# Redesigning a nanobody against a MobB domain protein

The target was a molybdopterin-guanine dinucleotide biosynthesis protein B (MobB) domain-containing protein from Alphaproteobacteria.

Target sequence: MKVIGIIGWKNSGKTFFAQRIIKKLTQKGINVASIKRAHHDFDIDTPNTDSYLLRKAGSKQVIVSSSKRWAKITELDNKKEKKLEELLRELTNTDVVIVEGFKKELHKKIEIINHSNENYLFNEIENVIAVVTDNKLNTSLPQFKKNEIDLIVNFILKY

Starting nanobody, numbered sequentially along the chain: QVQLVESGGGLVQAGGSLRLSCAASRRLSSFFAMAWFRQAPGKEREFVAKIIISINITTYGDSVKGRFTISRDNAEYLVYLQMDSLKPEDTAVYYCAAKEGYGPGFSADDYDYWGQGTQVTVSS

Predicted structure:
Amino acid sequence: MKVIGIIGWKNSGKTFFAQRIIKKLTQKGINVASIKRAHHDFDIDTPNTDSYLLRKAGSKQVIVSSSKRWAKITELDNKKEKKLEELLRELTNTDVVIVEGFKKELHKKIEIINHSNENYLFNEIENVIAVVTDNKLNTSLPQFKKNEIDLIVNFILKY
Amino acid sequence: QVQLVESGGGLVQAGGSLRLSCAASRRLSSFFAMAWFRQAPGKEREFVAKIIISINITTYGDSVKGRFTISRDNAEYLVYLQMDSLKPEDTAVYYCAAKEGYGPGFSADDYDYWGQGTQVTVSS
Repeated sequence: MKVIGIIGWKNSGKTFFAQRIIKKLTQKGINVASIKRAHHDFDIDTPNTDSYLLRKAGSKQVIVSSSKRWAKITELDNKKEKKLEELLRELTNTDVVIVEGFKKELHKKIEIINHSNENYLFNEIENVIAVVTDNKLNTSLPQFKKNEIDLIVNFILKY
Repeated sequence: QVQLVESGGGLVQAGGSLRLSCAASRRLSSFFAMAWFRQAPGKEREFVAKIIISINITTYGDSVKGRFTISRDNAEYLVYLQMDSLKPEDTAVYYCAAKEGYGPGFSADDYDYWGQGTQVTVSS
């Protein structure tokens, strides 16, 4: 199982880029899972649906299930947030995992850069293996343009 | 016509190790993925390990993760299953399988070609 992070500053286009990478991997017959770190007041369920109402009524765990998909929601209350390694253990039958967020964890990462500035994450964050930007940067890291999705996918698979 | 021939099965004590081999009649590069499955008596075939041939990405079933390793040789005709820390629950017939087309490869129904199987017996 290969794990690749997508990191970048707010509005760098991380999610759009992750979507395109996932699409290409899936087209190659690769089973892909995704992990995204959300902000701490995130609600996954839609307000006033049955699952939302059961959770708001006090259910600490809610399971919704159908013939096509299922989900489990667990309230953490005062418990600590799960680390990336713990979340990875929840995945089964997965070839590649695309991780958005968790930038301080030890997995290999690609940084998406929208603006030419000096506050690049690869200067502060370990295990950044490439950058994606339409600007030219002064770094020894491999650089790709944002439209070079096939080249980036091949780099990820070879690494 | 594709032939897959497993070898290396046998009797081993719990905690021991065994290495299975699968010889293919075609170059491995002609397949998208190769896998090991196992079947205990009265059970369905269980996914054990998969390798995507062109990129060497390996994936394991939960019951064997950390103990088993799938690999291939440089001659491009052999796939291996290294089995360490063997348990009596690992006792089964082990099958090699190959898949030409793209797809997930975690179900026996996903595979096009099968070997005859080799027996592994782990004594307590």

All structures here were computed rather than measured, and every verdict on binding came from a predicted interface.

## Candidate 1: Y102→W

In the starting nanobody, Y102 of CDR3 lay against target K28 and G29. The Y102→W variant was predicted to lose affinity. It could not be placed reliably on the target, so we can only suspect that the larger, rigid indole fitted this spot poorly. The starting design remained the parent.

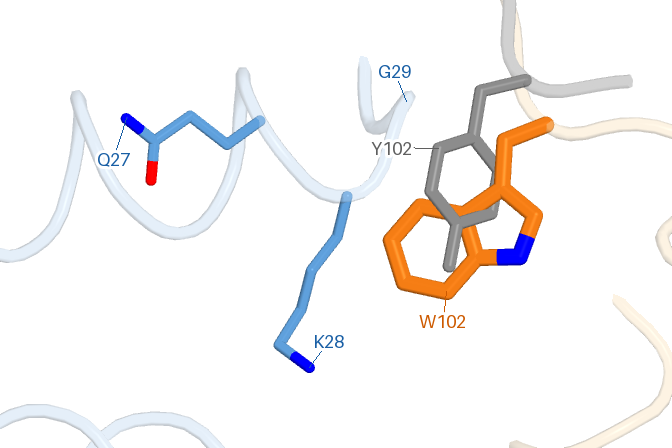
Y102→W near target Q27, K28 and G29, with the old side chain in gray, the new one in orange and target residues in blue. Here and below, any dashes link polar atoms that lie close in one sampled model; some don't hold up in repeat predictions, and the text doesn't count them.

## Candidate 2: Y102→R

The same tyrosine, resting on target K28 and G29, was next replaced with arginine. Incorporating Y102→R was expected to boost affinity, and this candidate became the parent.

R102 kept the packing against K28 and donated a hydrogen bond to the backbone of target Q27, while binder F106 picked up target T94. Q27 and K28 sit where a helix gives way to a loop, and a flexible, positive side chain probably reached a carbonyl there more easily than either aromatic residue.

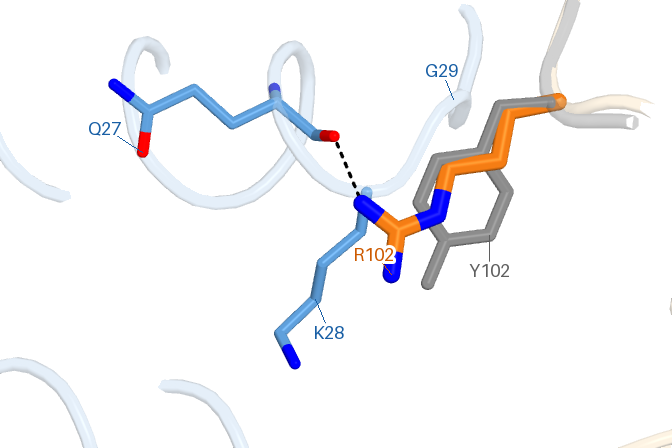
Y102→R beside target Q27, K28 and G29.

## Candidate 3: I57→F

Binder I57, in CDR2, leaned only on target D95. Were it to become phenylalanine, the prediction ran, binding would improve.

F57 retained D95 and spread across target K2, I30, V96 and L157. The ring seems to have covered a largely hydrophobic patch beyond the reach of isoleucine. That apparently outweighed losses elsewhere: binder I55 left target L157, binder F106 left target N31, and binder T58 gave up its main-chain hydrogen bond with target M1. I57→F was carried forward.

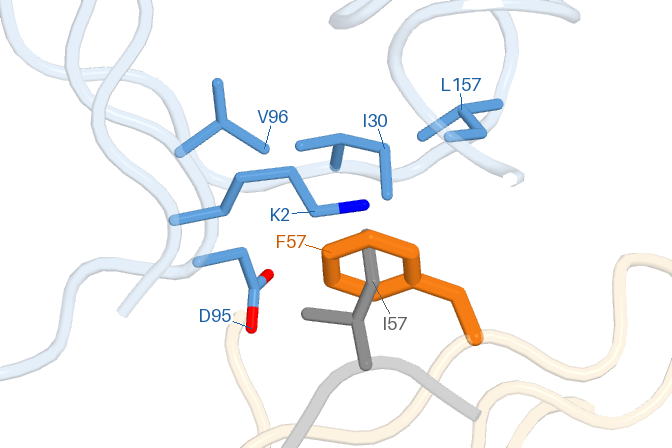
I57→F among target K2, I30, D95, V96 and L157.

## Candidate 4: I55→K

I55 of CDR2, now sitting against target I30, was exchanged for lysine. Modelled binding strength was far lower than for the parent, which was retained. No trustworthy binding geometry emerged. A charge was probably unwelcome against hydrophobic I30, and nearby target K28 may have added repulsion.

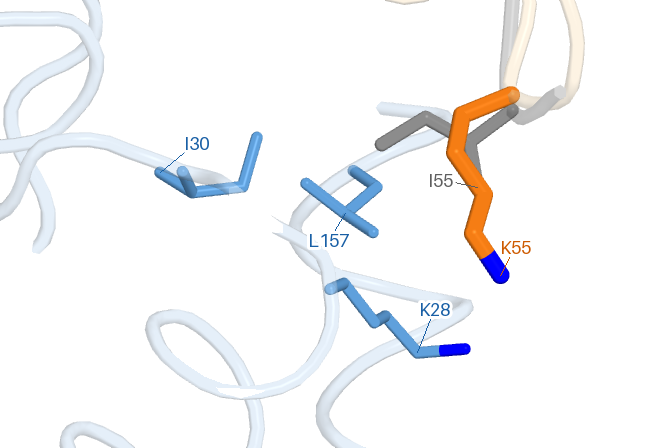
I55→K, with the variant superimposed on the parent's pose, near target K28, I30 and L157.

## Candidate 5: F106→H

F106 of CDR3 lay along the target loop formed by N93, T94 and D95. For F106→H, the predicted change in binding was a large decrease, and phenylalanine stayed.

The contacts alone did not explain this. H106 still packed against N93 and T94, and even made hydrogen bonds to the T94 backbone and to D95. Perhaps those bonds could not repay the cost of stripping water from a smaller, more polar ring.

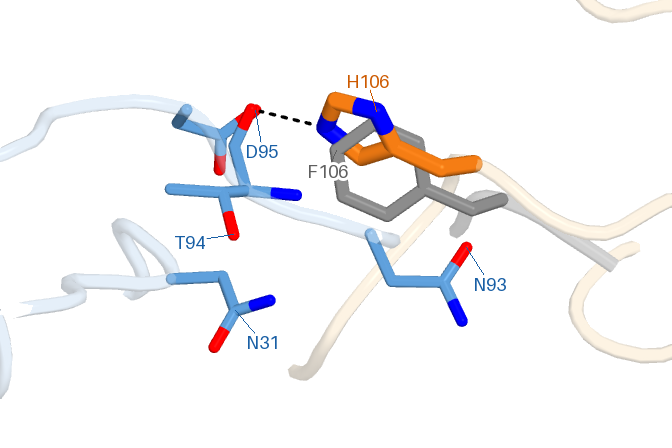
F106→H alongside target N31, N93, T94 and D95.

## Candidate 6: T59→R

T59 of CDR2 formed a hydrogen bond with target D95. The T59→R variant suffered a large loss of predicted affinity and was dropped.

An arginine beside an aspartate looks attractive, yet the complex had no dependable arrangement. Binder K50 already formed a salt bridge with D95, so a second long cation may have crowded a spot that suited a short hydroxyl side chain.

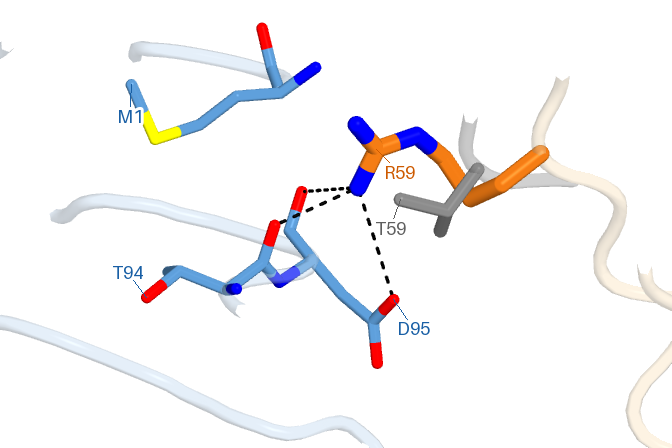
T59→R near target M1, T94 and D95.

## Candidate 7: I52→M

I52 of CDR2 only grazed target K28, G29, I30 and D95. Incorporating I52→M was not expected to alter affinity appreciably. Methionine settled more closely against G29 and I30, but the cost of ordering its flexible chain may have cancelled any benefit. The parent was unchanged.

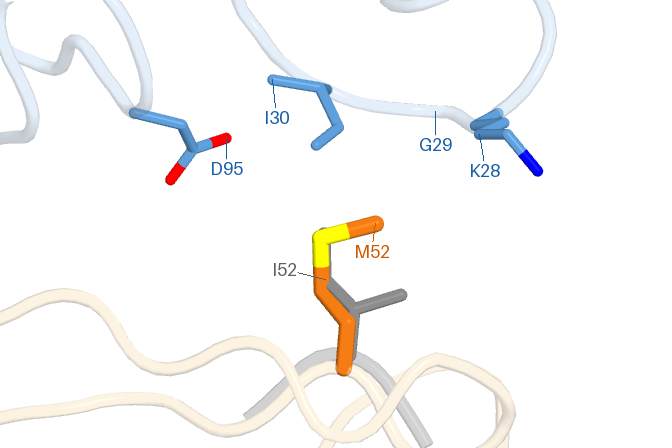
I52→M facing target K28, G29, I30 and D95.

## Candidate 8: G103→A

G103 of CDR3 made glancing contact with target G29. With the binder taking on G103→A, the computed result was essentially no change in binding. Alanine found no lasting partner on the target, suggesting that its methyl group was tolerated but had little to do. Glycine was kept.

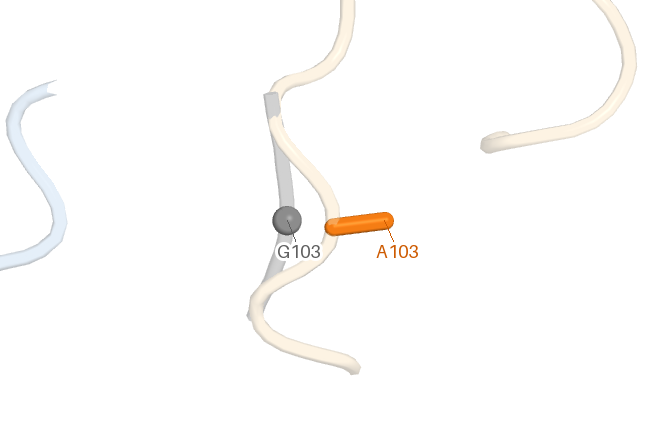
G103→A, with no target residue close enough to draw.

## Candidate 9: I55→W

Binder I55, still against target I30, was this time replaced with tryptophan. Predicted binding strength came out higher than for the parent, and I55→W was adopted.

W55 held on to I30, extended over target K28, L157 and K158, and formed a hydrogen bond with target N154. Binder F106 also regained target N31. The indole probably suited this site because it could cover both hydrophobic side chains and the aliphatic stems of the lysines, while offering a hydrogen-bond donor without the charge that K55 had brought.

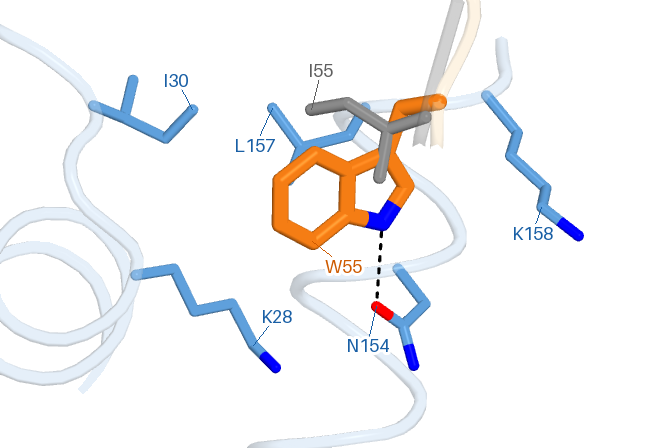
I55→W, with the old binder superimposed on the new pose, among target K28, I30, N154, L157 and K158.

## Candidate 10: K50→Y and F106→T

K50 of CDR2 made the salt bridge to target D95, while binder F106 covered target N31, N93, T94 and D95. For K50→Y together with F106→T, the forecast was a steep decrease in binding, and neither was kept.

The nanobody's position became uncertain. Tyrosine removed the charge facing D95 and threonine removed the broad aromatic surface, so either or both could have been responsible.

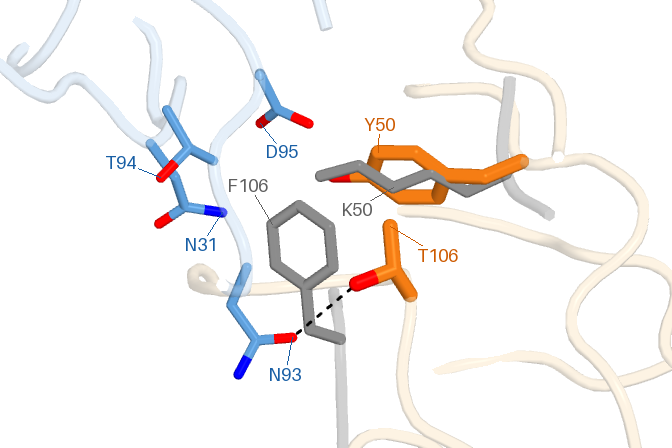
K50→Y and F106→T around target N31, N93, T94 and D95.

## Candidate 11: K50→R and F106→K

Here arginine replaced the lysine paired with target D95, and lysine replaced the ring lying over target N31 and N93–D95. This variant was predicted to lose affinity heavily, leaving the parent in place.

Again there was no convincing model of the complex. Since position 50 stayed positive, suspicion falls on losing F106, consistent with the histidine result. However, K50→R was never tried alone, and its bulkier head may also have interfered.

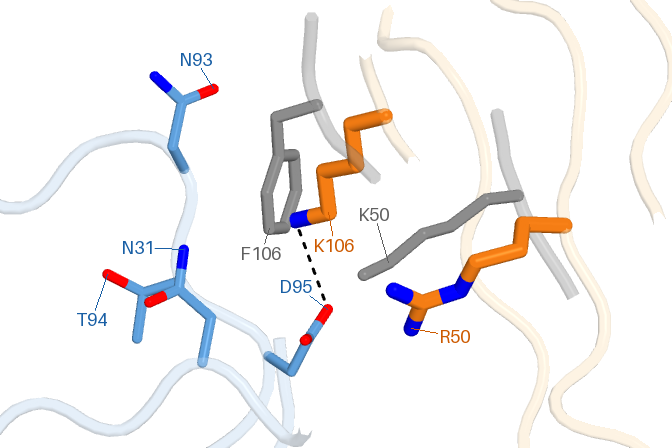
K50→R and F106→K around target N31, N93, T94 and D95.

## Candidate 12: N56→D

N56 of CDR2, although flanked by binder W55 and F57, had no persistent contact with the target. Incorporating N56→D left computed affinity about where it was. The aspartate did not engage either, so its charge was presumably too remote to matter. The replacement was not carried forward.

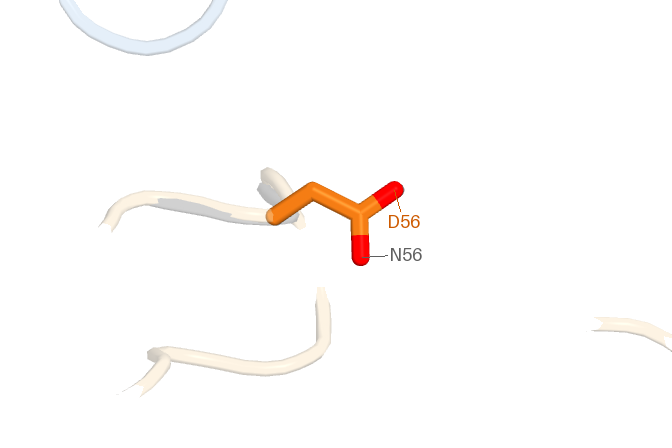
N56→D, with no target residue near enough to show.

## Candidate 13: F32→R and I52→L

F32 of CDR1 rested on target G29, and binder I52 brushed target I30 and D95. When the binder took on both F32→R and I52→L, the modelled result was a loss of binding, so the parent stood.

R32 formed a hydrogen bond with the backbone of target K28, L52 merely skimmed I30, and binder R102 lost its packing against K28. The two arginines may have competed for one helix end, or the flat ring over G29 may have been missed. A contribution from leucine could not be excluded.

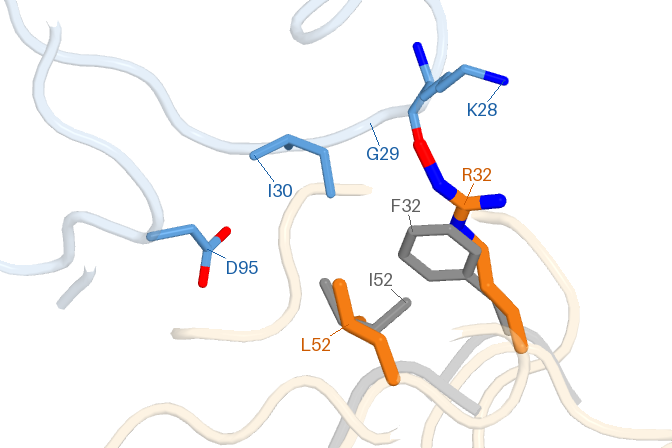
F32→R and I52→L near target K28, G29, I30 and D95.

## Candidate 14: I52→M and S54→E

In CDR2, I52 had only marginal contact with target I30 and D95, and S54 had no stable partner on the target. For I52→M combined with S54→E, the predicted change in binding was an increase, and both entered the parent.

M52 packed against I30 and D95, while E54 just reached target K158, possibly supplying a loose electrostatic attraction. Methionine alone had made little difference earlier, which hints at a role for glutamate. That comparison preceded W55, though, so neither replacement could take sole credit.

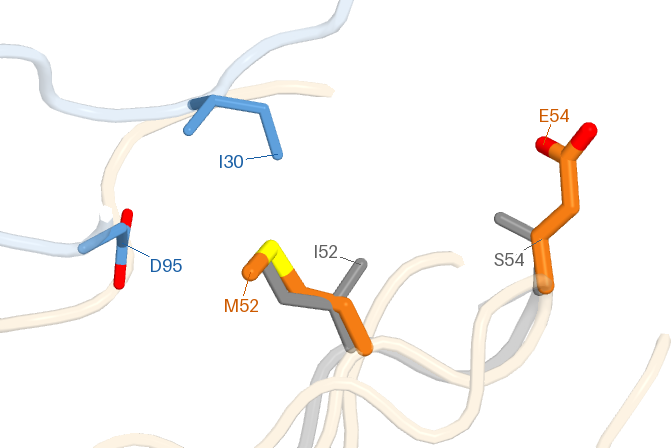
I52→M and S54→E with target I30 and D95.

## Candidate 15: G105→A

G105 of CDR3 made no sustained contact with the target. Expected binding strength for the G105→A variant was roughly level with the parent's. Alanine likewise stayed off the target, apparently adding nothing to the interface, and glycine was retained.

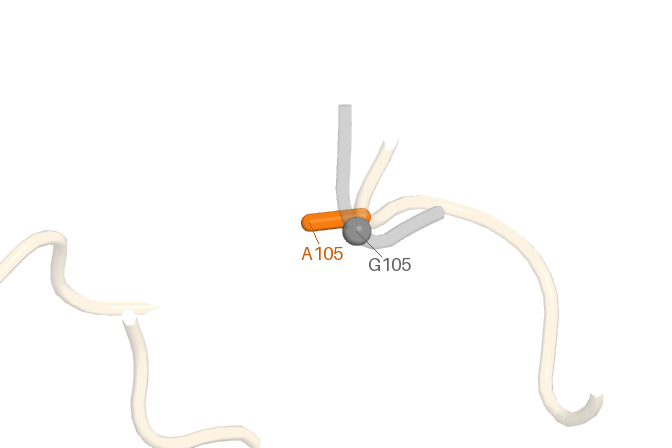
G105→A, with no target residue within drawing range.

## The final design

Candidate 14 was the best overall, carrying I52→M, S54→E, I55→W, I57→F and Y102→R. It was predicted to bind far better than the starting nanobody, and its interface was modelled with confidence.

Final sequence: QVQLVESGGGLVQAGGSLRLSCAASRRLSSFFAMAWFRQAPGKEREFVAKIMIEWNFTTYGDSVKGRFTISRDNAEYLVYLQMDSLKPEDTAVYYCAAKEGRGPGFSADDYDYWGQGTQVTVSS

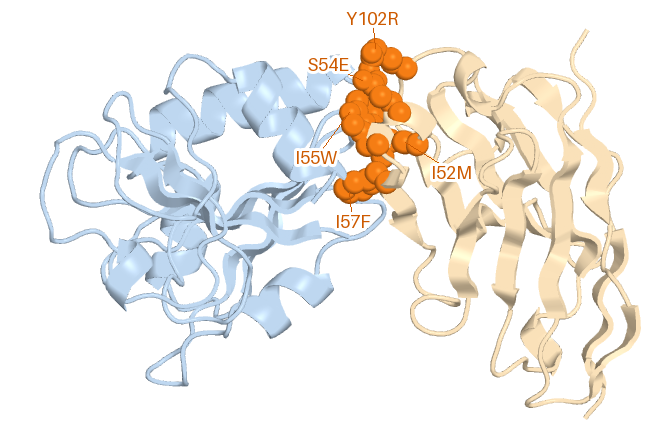
The whole final complex, with the target in pale blue, the binder in pale orange and side chains that differ from the start as orange spheres.

## What this target wants from a binder

The predictions favored large aromatic side chains at binder positions 55 and 57, together covering target I30, V96, L157 and the neighboring lysines, with W55 also bonding to target N154. Around target D95, they favored keeping the binder's K50 salt bridge, short T59 hydrogen-bond donor and F106 ring. At the target's K28–G29 helix end, the preferred arrangement combined binder R102 with the original F32. Binder M52 and E54 were favored as a pair.

The predictions argued against lysine at binder position 55, arginine at 59, tryptophan at 102, and R32 combined with L52. Every candidate that lost F106 fared far worse, even one that gained hydrogen bonds, whereas the case for K50 was less direct because it was never replaced alone. Small replacements at the peripheral binder positions 56, 103 and 105 made little predicted difference.